The starting design is a 77-residue minibinder that lays its second and third helices across a sheet of strands on its target, small ribosomal subunit protein uS8c. Every structure described here, and every gain, loss or tie in binding, is estimated by computation rather than measured.

Target sequence: MVTDNIADMLTRIRNANMVKHEIVEIPGTKMSKAIAEILKEEGFIENFETYTENSNQYLLLSLKYEGQSRERIINKIERVSKPGLRVYANSKTLPLVLNGLGIAIISTSKGVMTNRKAKSLGIGGEVLCYIW

Starting binder sequence: QDEEIRRFVEEVLRENPDADSSTLFKIVFSAAKELAKDEKIANLSEFLRRVLIIFARLIRRRREEEEERRRREEERR

A model of the two together, with the target as the first chain:
Amino acid sequence: MVTDNIADMLTRIRNANMVKHEIVEIPGTKMSKAIAEILKEEGFIENFETYTENSNQYLLLSLKYEGQSRERIINKIERVSKPGLRVYANSKTLPLVLNGLGIAIISTSKGVMTNRKAKSLGIGGEVLCYIW
Amino acid sequence: QDEEIRRFVEEVLRENPDADSSTLFKIVFSAAKELAKDEKIANLSEFLRRVLIIFARLIRRRREEEEERRRREEERR
């Protein structure tokens, strides 16, 4: 049984990225789809698609590598807020990841978004993860 | 079986020479879903995974070949 679906998603991506797999399969939820959309928009993954099988929803993420040496686009993924220890920030305390070179994914009242978008809207939320 | 999938993906790429990789991804995925229905594929999840893996490899290879070609063009005098 998985008690932290976000942590499970990030672990699956981290493991696949480490061994340079092309595709990673992730259980589909509203949250995992929202995170995948942000990763695509921010250029960390190439694309993703959803499908349903036996009433279960899944995501297939196409991981992104750069150049002939296949250098990883995603260098690190860090889970921040956890079920046993939630982490929140207001619009003024939103984290800056790697001096702006990375992103933080924030769960807000207006949806899941990057730290930059949350700051531009003047809202805070739960800090889900960092990616750089 | 993988050879048949490879030919399928190559056909989609050939039919859409001007599409970017994101558009090609969606086209390949959609076409693969229709093919799975027509062929009554038992394990849809595994089939789609295989198709996308082969697609990703083909797209990467094409990008690497195009990039190498450009470098050789830039080095000519």

From helix 2, the binder's S21 and S22 hydrogen-bond to the target's E46 and N47, while its F25 and F29 rest along the strand running from N47 to T50. From helix 3, the binder's L48 meets the target's Y51, and its L52 and I53 meet I23. Farther along, the binder's R60 and R63 form salt bridges with the target's E22 and E46, respectively.

Substitutions always refer to the binder. Each design is built on and compared with the incumbent, the best design up to that point.

## Design 1

Problem: What do the helix 3 substitutions L52W/R63K do to predicted binding?

Solution: This design is expected to be a weaker binder, and it is dropped. In the incumbent, L52 nestles against the target's I23 and L60, and R63 pairs with the target's E46. The variant cannot be placed reliably, so its contacts are unknown. Tryptophan may be too bulky and lysine has less reach than arginine, but their effects cannot be separated.

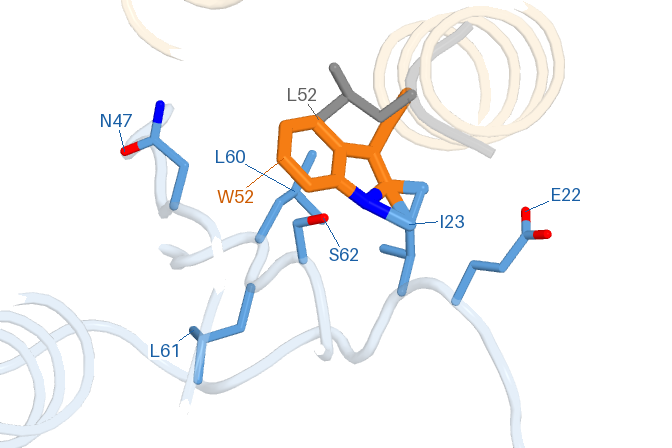
L52W is shown near the target's I23, L60 and S62, with the old side chain gray, the new one orange and target residues blue. In every panel, a dashed line is a polar contact in that particular model; the discussion ignores those that don't recur across predictions.

## Design 2

Problem: How does L44W, early in helix 3, fare?

Solution: A weaker binder is expected, so leucine stays. L44 only grazes the target's E53, yet with tryptophan there the model finds no convincing binding arrangement. Losing so light a contact hardly explains this; the large ring may fit poorly at the edge of the interface.

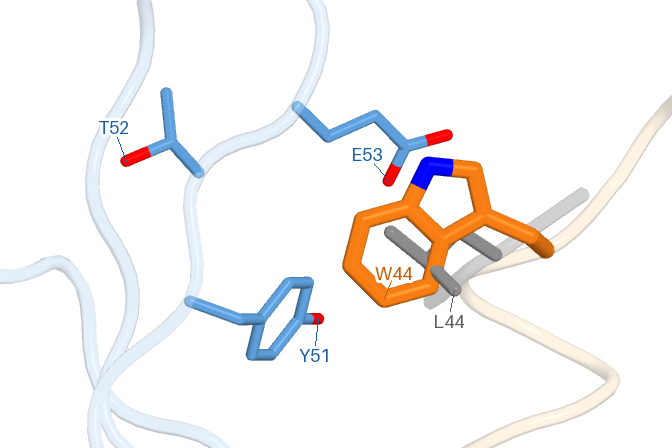
L44W is shown with the target's Y51, T52 and E53.

## Design 3

Problem: Helix 3 receives L52N/R71E. What follows?

Solution: The pair is expected to make a weaker binder and is discarded, with no dependable model of the complex. Asparagine is near leucine in size, but its polar amide is a poor partner for the target's hydrophobic I23 and L60. That is a plausible cause, since the binder's R71 merely brushes the target's Q68, although the charge reversal there may also count.

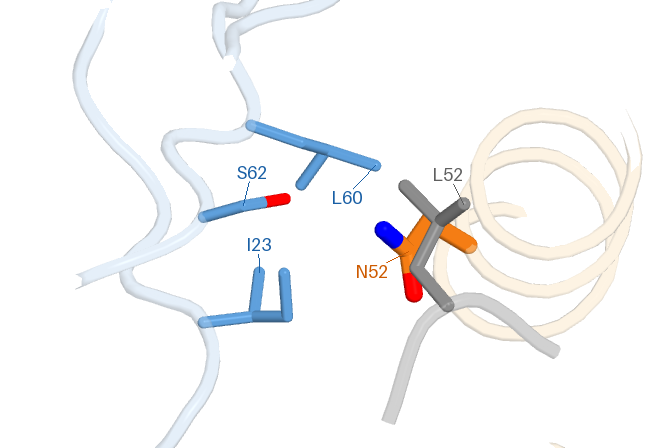
L52N is shown with the target's I23, L60 and S62.

## Design 4

Problem: What happens with F25L in helix 2?

Solution: The leucine version is expected to be a weaker binder and is set aside. F25 spreads over the target's N47, F48, E49 and S62, whereas the variant's position on the target is uncertain. Leucine is also hydrophobic, so the result suggests that the broad, flat shape of the ring matters.

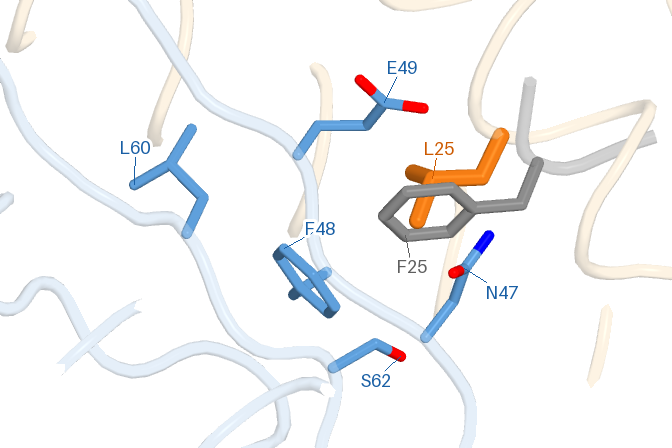
F25L is shown with the target's N47, F48, E49, L60 and S62.

## Design 5

Problem: How does S22K, in helix 2, compare with the incumbent?

Solution: It is expected to be a weaker binder, so serine remains. S22 hydrogen-bonds to the target's N47, with the backbone also taking part. No trustworthy complex emerges with lysine. Its long side chain may disturb that bonding, and its positive charge is probably unwelcome near the target's K40.

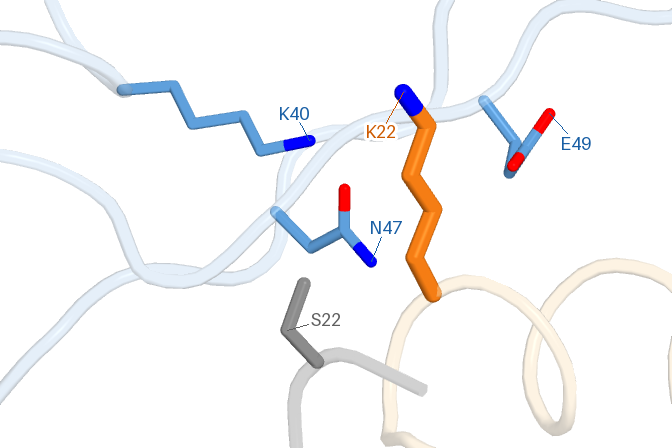
S22K is shown with the target's K40, N47 and E49.

## Design 6

Problem: What is the effect of F29H/R63H, in helices 2 and 3?

Solution: The expectation is a weaker binder, and neither histidine is kept. F29 lies against the target's E49 and T50, and R63 bridges to the target's E46. Histidine is more polar than phenylalanine and, being short and mostly uncharged, a poor substitute for arginine. Either loss could explain why the variant has no clear placement.

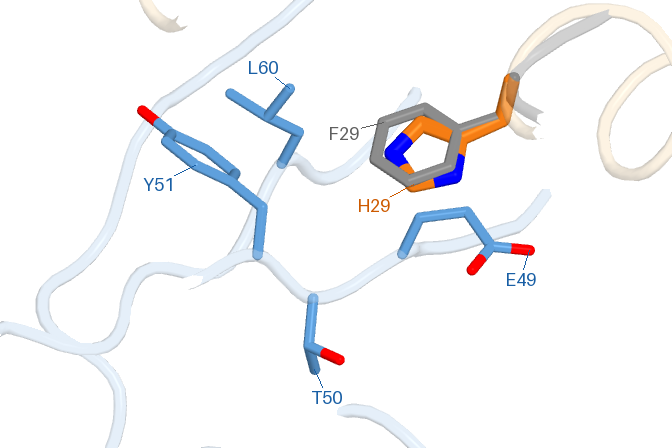
F29H, with the variant laid onto the earlier design's pose, is shown with the target's E49, T50, Y51 and L60.

## Design 7

Problem: What comes of F25M/L44G/R60P/R63E, spread over helices 2 and 3?

Solution: This combination is expected to be a weaker binder and is rejected. Its contacts cannot be read with confidence, but each change has a possible cost. Methionine removes the ring lying on the target's N47 to E49, glycine and proline tend to destabilize helices, and proline cannot bridge to the target's E22. Glutamate at 63 would face the like-charged E46 of the target.

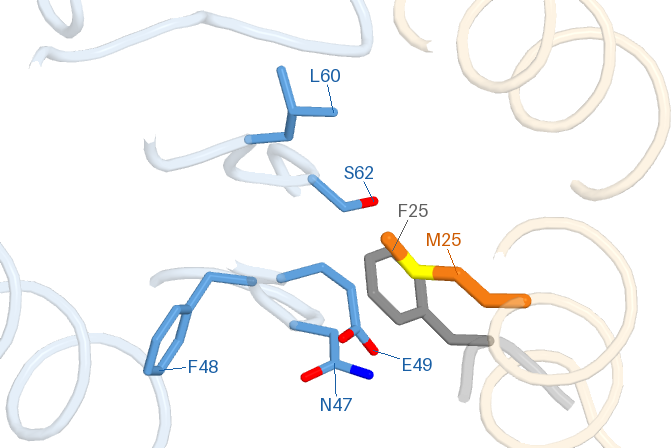
F25M is shown with the target's N47, F48, E49, L60 and S62.

## Design 8

Problem: Does S21R, at the start of helix 2, change predicted binding?

Solution: The design is expected to be a comparable binder, and the incumbent stands. Serine's hydrogen bond to the target's E46 gives way to arginine simply resting against that residue. Elsewhere, the binder's K26 gains a salt bridge to the target's E49, while R63 loses its bridge to E46. These changes may roughly cancel.

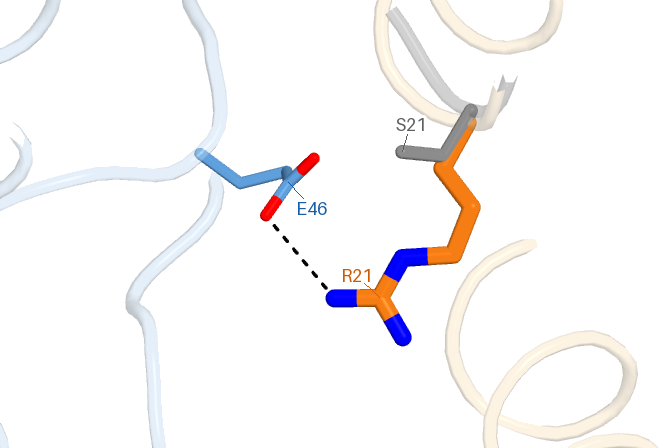
S21R is shown with the target's E46.

## Design 9

Problem: Where does F25Y/L48A/I53L/R63M, in helices 2 and 3, leave the design?

Solution: It is expected to be a weaker binder and goes no further. Tyrosine adds a hydroxyl to a closely packed ring, alanine offers less surface to the target's Y51, leucine reshapes the contact with the target's I23, and methionine cannot form a salt bridge with the target's E46. The modelled complex is too uncertain to show which matters.

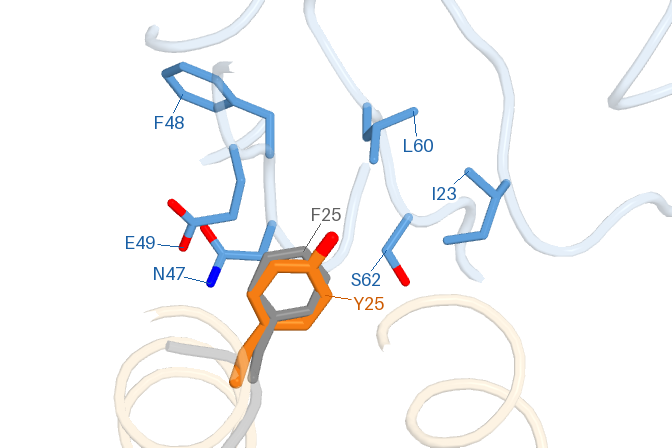
F25Y is shown with the target's I23, N47, F48, E49, L60 and S62.

## Design 10

Problem: What does I53T, midway along helix 3, do?

Solution: This design is expected to be a much stronger binder and becomes the incumbent. Isoleucine leans on the target's I23, whereas threonine lies against the neighboring loop residue E22. Threonine keeps the branched shape but is smaller and more polar, which may suit that acidic loop. The shift in contact alone does not fully explain so large a gain.

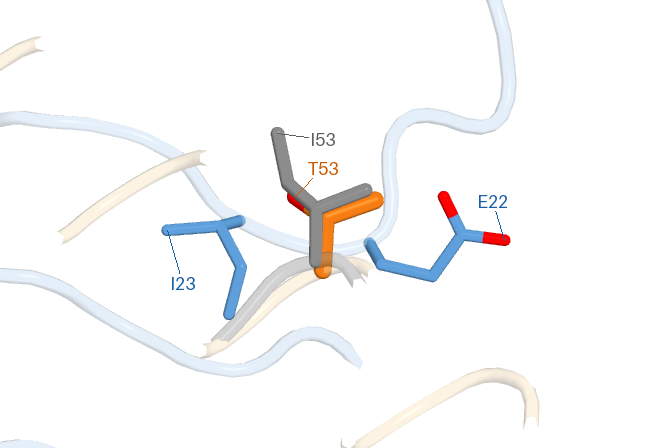
I53T is shown with the target's E22 and I23.

## Design 11

Problem: How does F55H, in helix 3, compare with the incumbent?

Solution: Neither a stronger nor a weaker binder is expected, and phenylalanine stays. Position 55 makes no lasting contact with the target in either form. The binder's K26 is no longer close to the target's like-charged K40, but that brings no evident benefit.

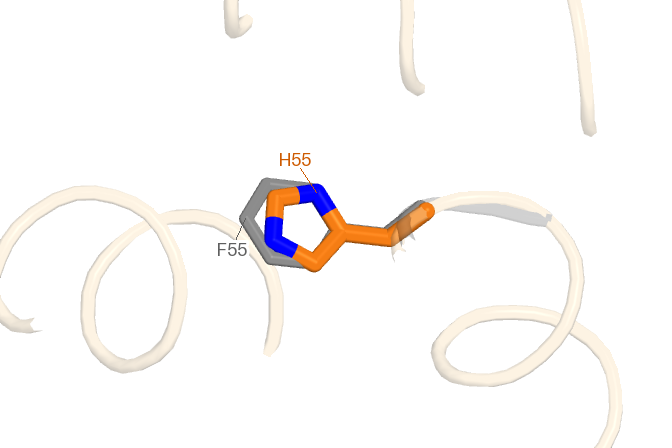
F55H is shown with no target residue close enough to draw.

## Design 12

Problem: What results from A42E/L48E/R57M/E64L, in helix 3 and the loop before it?

Solution: A much weaker binder is expected, with no credible placement, and the set is dropped. L48E puts a charge where leucine meets the target's Y51, and R57M removes the incumbent's salt bridge from that position to the target's E22. A42E adds an acid near the target's E53, while E64L alters a glancing contact with G67 and Q68. The first three look costly, though none is tested alone.

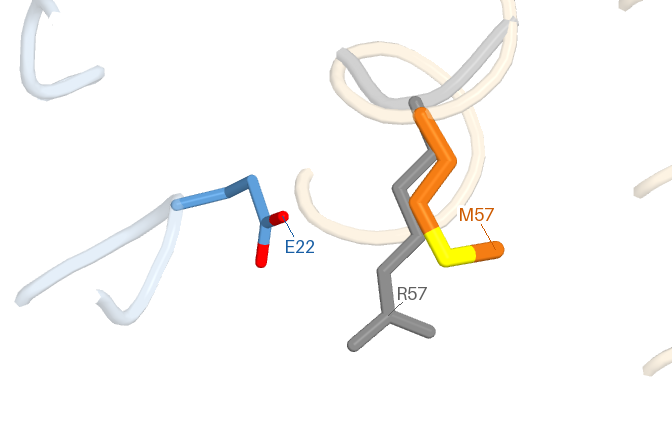
R57M, with the variant laid onto the earlier design's pose, is shown with the target's E22.

## Design 13

Problem: What is the effect of K40G/R49K, in a binder loop and helix 3?

Solution: The design is expected to be about as strong a binder as the incumbent and is not adopted. The binder's position 40 has no persistent target contact before or after. At 49, lysine touches the target's I23 just as arginine does, presumably because both have a long hydrocarbon stem.

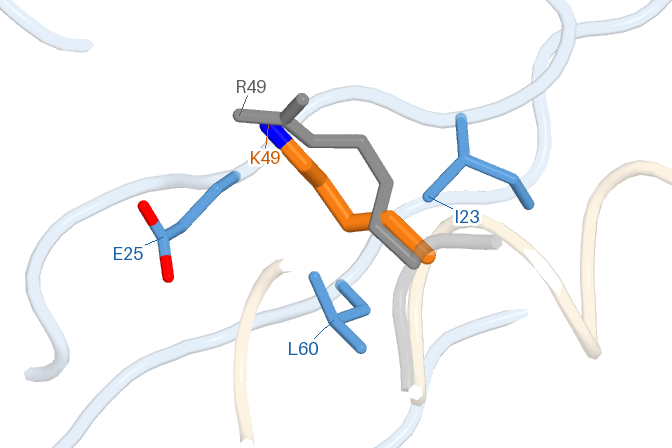
R49K is shown with the target's I23, E25 and L60.

## Design 14

Problem: How does S22D/E64L, in helices 2 and 3, fare?

Solution: It is expected to be a stronger binder and takes over as incumbent. D22 keeps a hydrogen bond to the target's N47 and adds a salt bridge to the target's K40, a charge preference consistent with the S22K result. L64 settles against the target's Q68, which glutamate only skims, and the binder's R60 gains a hydrogen bond to the backbone of G67. Either substitution, or both, may supply the gain.

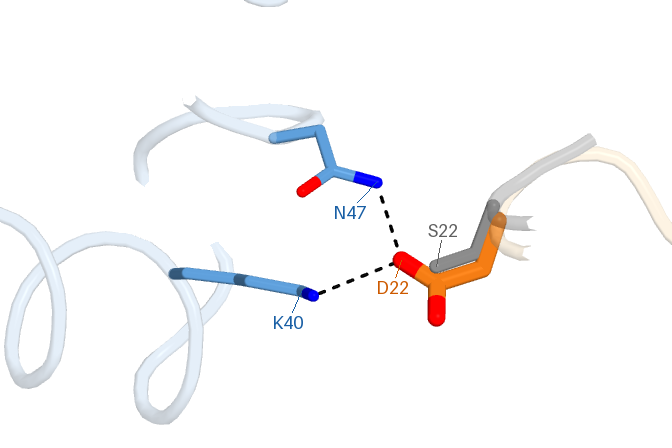
S22D is shown with the target's K40 and N47.

## Design 15

Problem: Does Q1G, at the binder's N-terminus, make a difference?

Solution: An essentially equivalent binder is expected, so the incumbent is unchanged. Neither glutamine nor glycine holds a contact with the target, which probably explains the tie.

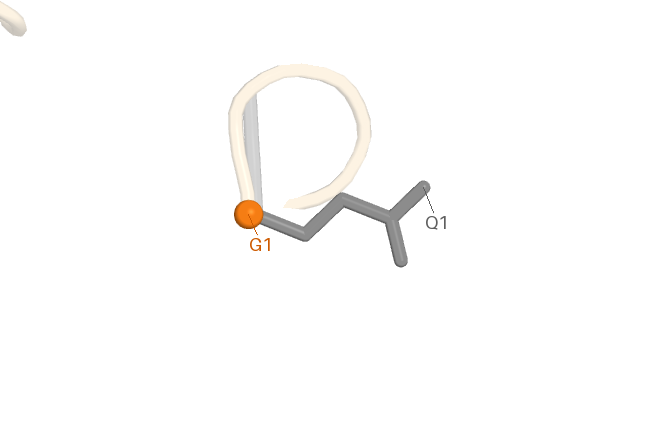
Q1G is shown with no target residue near enough to draw.

## Design 16

Problem: What follows from Q1G/P17A/K33L/R49K, spanning loops and helices 2 and 3?

Solution: The result is expected to be a stronger binder, and all four substitutions pass into the new incumbent. Positions 1 and 17 make no regular target contact. K33 lightly touches the target's T50 and Y51, and L33 only Y51. K49 now meets the target's L60 as well as I23. Since Q1G alone and R49K with K40G give ties, P17A, K33L or the combination may be responsible; the contacts do not settle it.

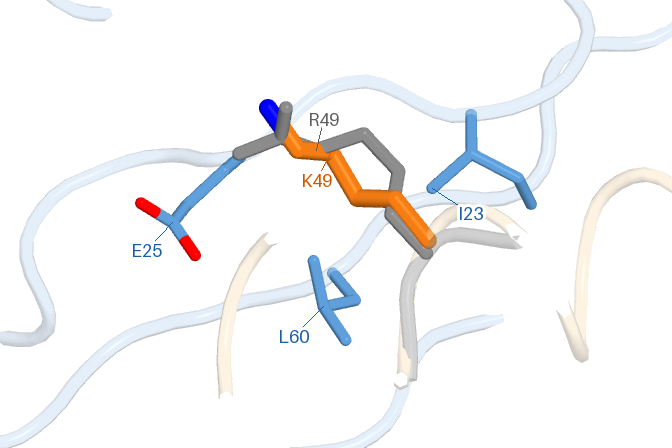
R49K is shown beside the target's I23, E25 and L60.

## Design 17

Problem: What does L44I, in helix 3, do?

Solution: The isoleucine version is expected to be a weaker binder, so leucine is retained. In this incumbent, L44 rests on the target's Y51 and E53, but I44 keeps only the E53 contact. Branching closer to the backbone probably leaves it short of the tyrosine. Together with L44W, this suggests that shape matters here beyond being hydrophobic.

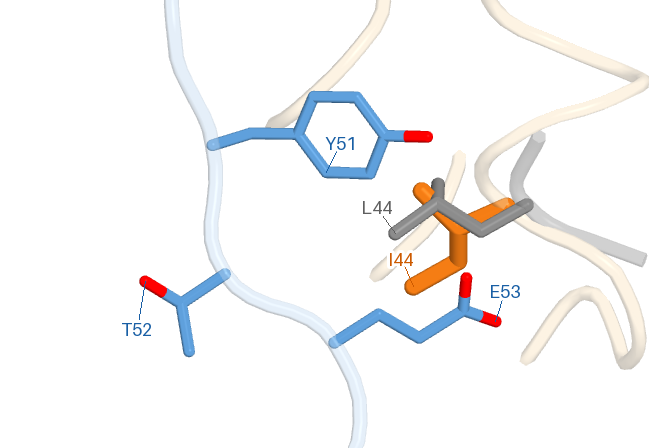
L44I is shown with the target's Y51, T52 and E53.

## What the predictions favor

The best overall is design 16, which carries Q1G/P17A/S22D/K33L/R49K/I53T/E64L. It has a confidently modelled interface and is expected to be a much stronger binder than the starting design.

Final binder sequence: GDEEIRRFVEEVLRENADADSDTLFKIVFSAALELAKDEKIANLSEFLKRVLTIFARLIRRRRLEEEERRRREEERR

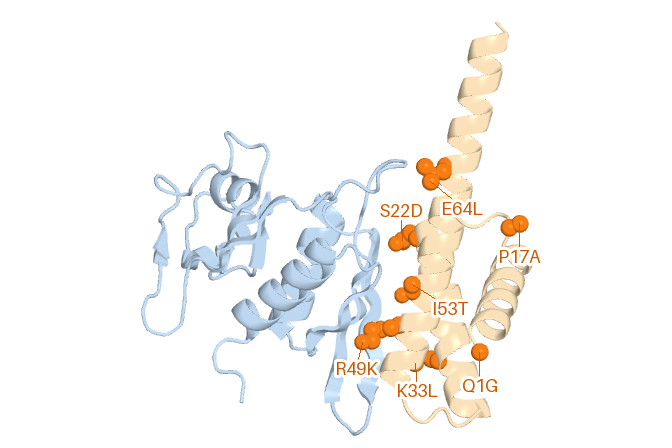
The final complex is shown with the target pale blue, the binder pale orange and the side chains that differ from the start as orange spheres.

On helix 2, the predictions favor phenylalanines at 25 and 29 covering the target's strand from N47 to Y51, with the firmer evidence at 25. Position 22 appears to suit a short acidic side chain that can engage both K40 and N47 of the target.

On helix 3, they favor leucines at 44, 48 and 52 over the target's Y51, L60 and I23, although only 44 is tested alone. S45 hydrogen-bonds to the target's E25, and the stem of K49 extends the hydrophobic contact. Beside the target's E22, the small, polar T53 gives the clearest single gain. The best design also keeps arginines at 57 and 63 for the target's E22 and E46, and at 60 for the backbone of G67 and Q68.

The predictions argue against lysine at 22, leucine at 25, and tryptophan or isoleucine at 44. Less certainly, because these changes come in groups, they discourage bulky or polar residues at 52, a tiny or charged residue at 48, and proline within helix 3.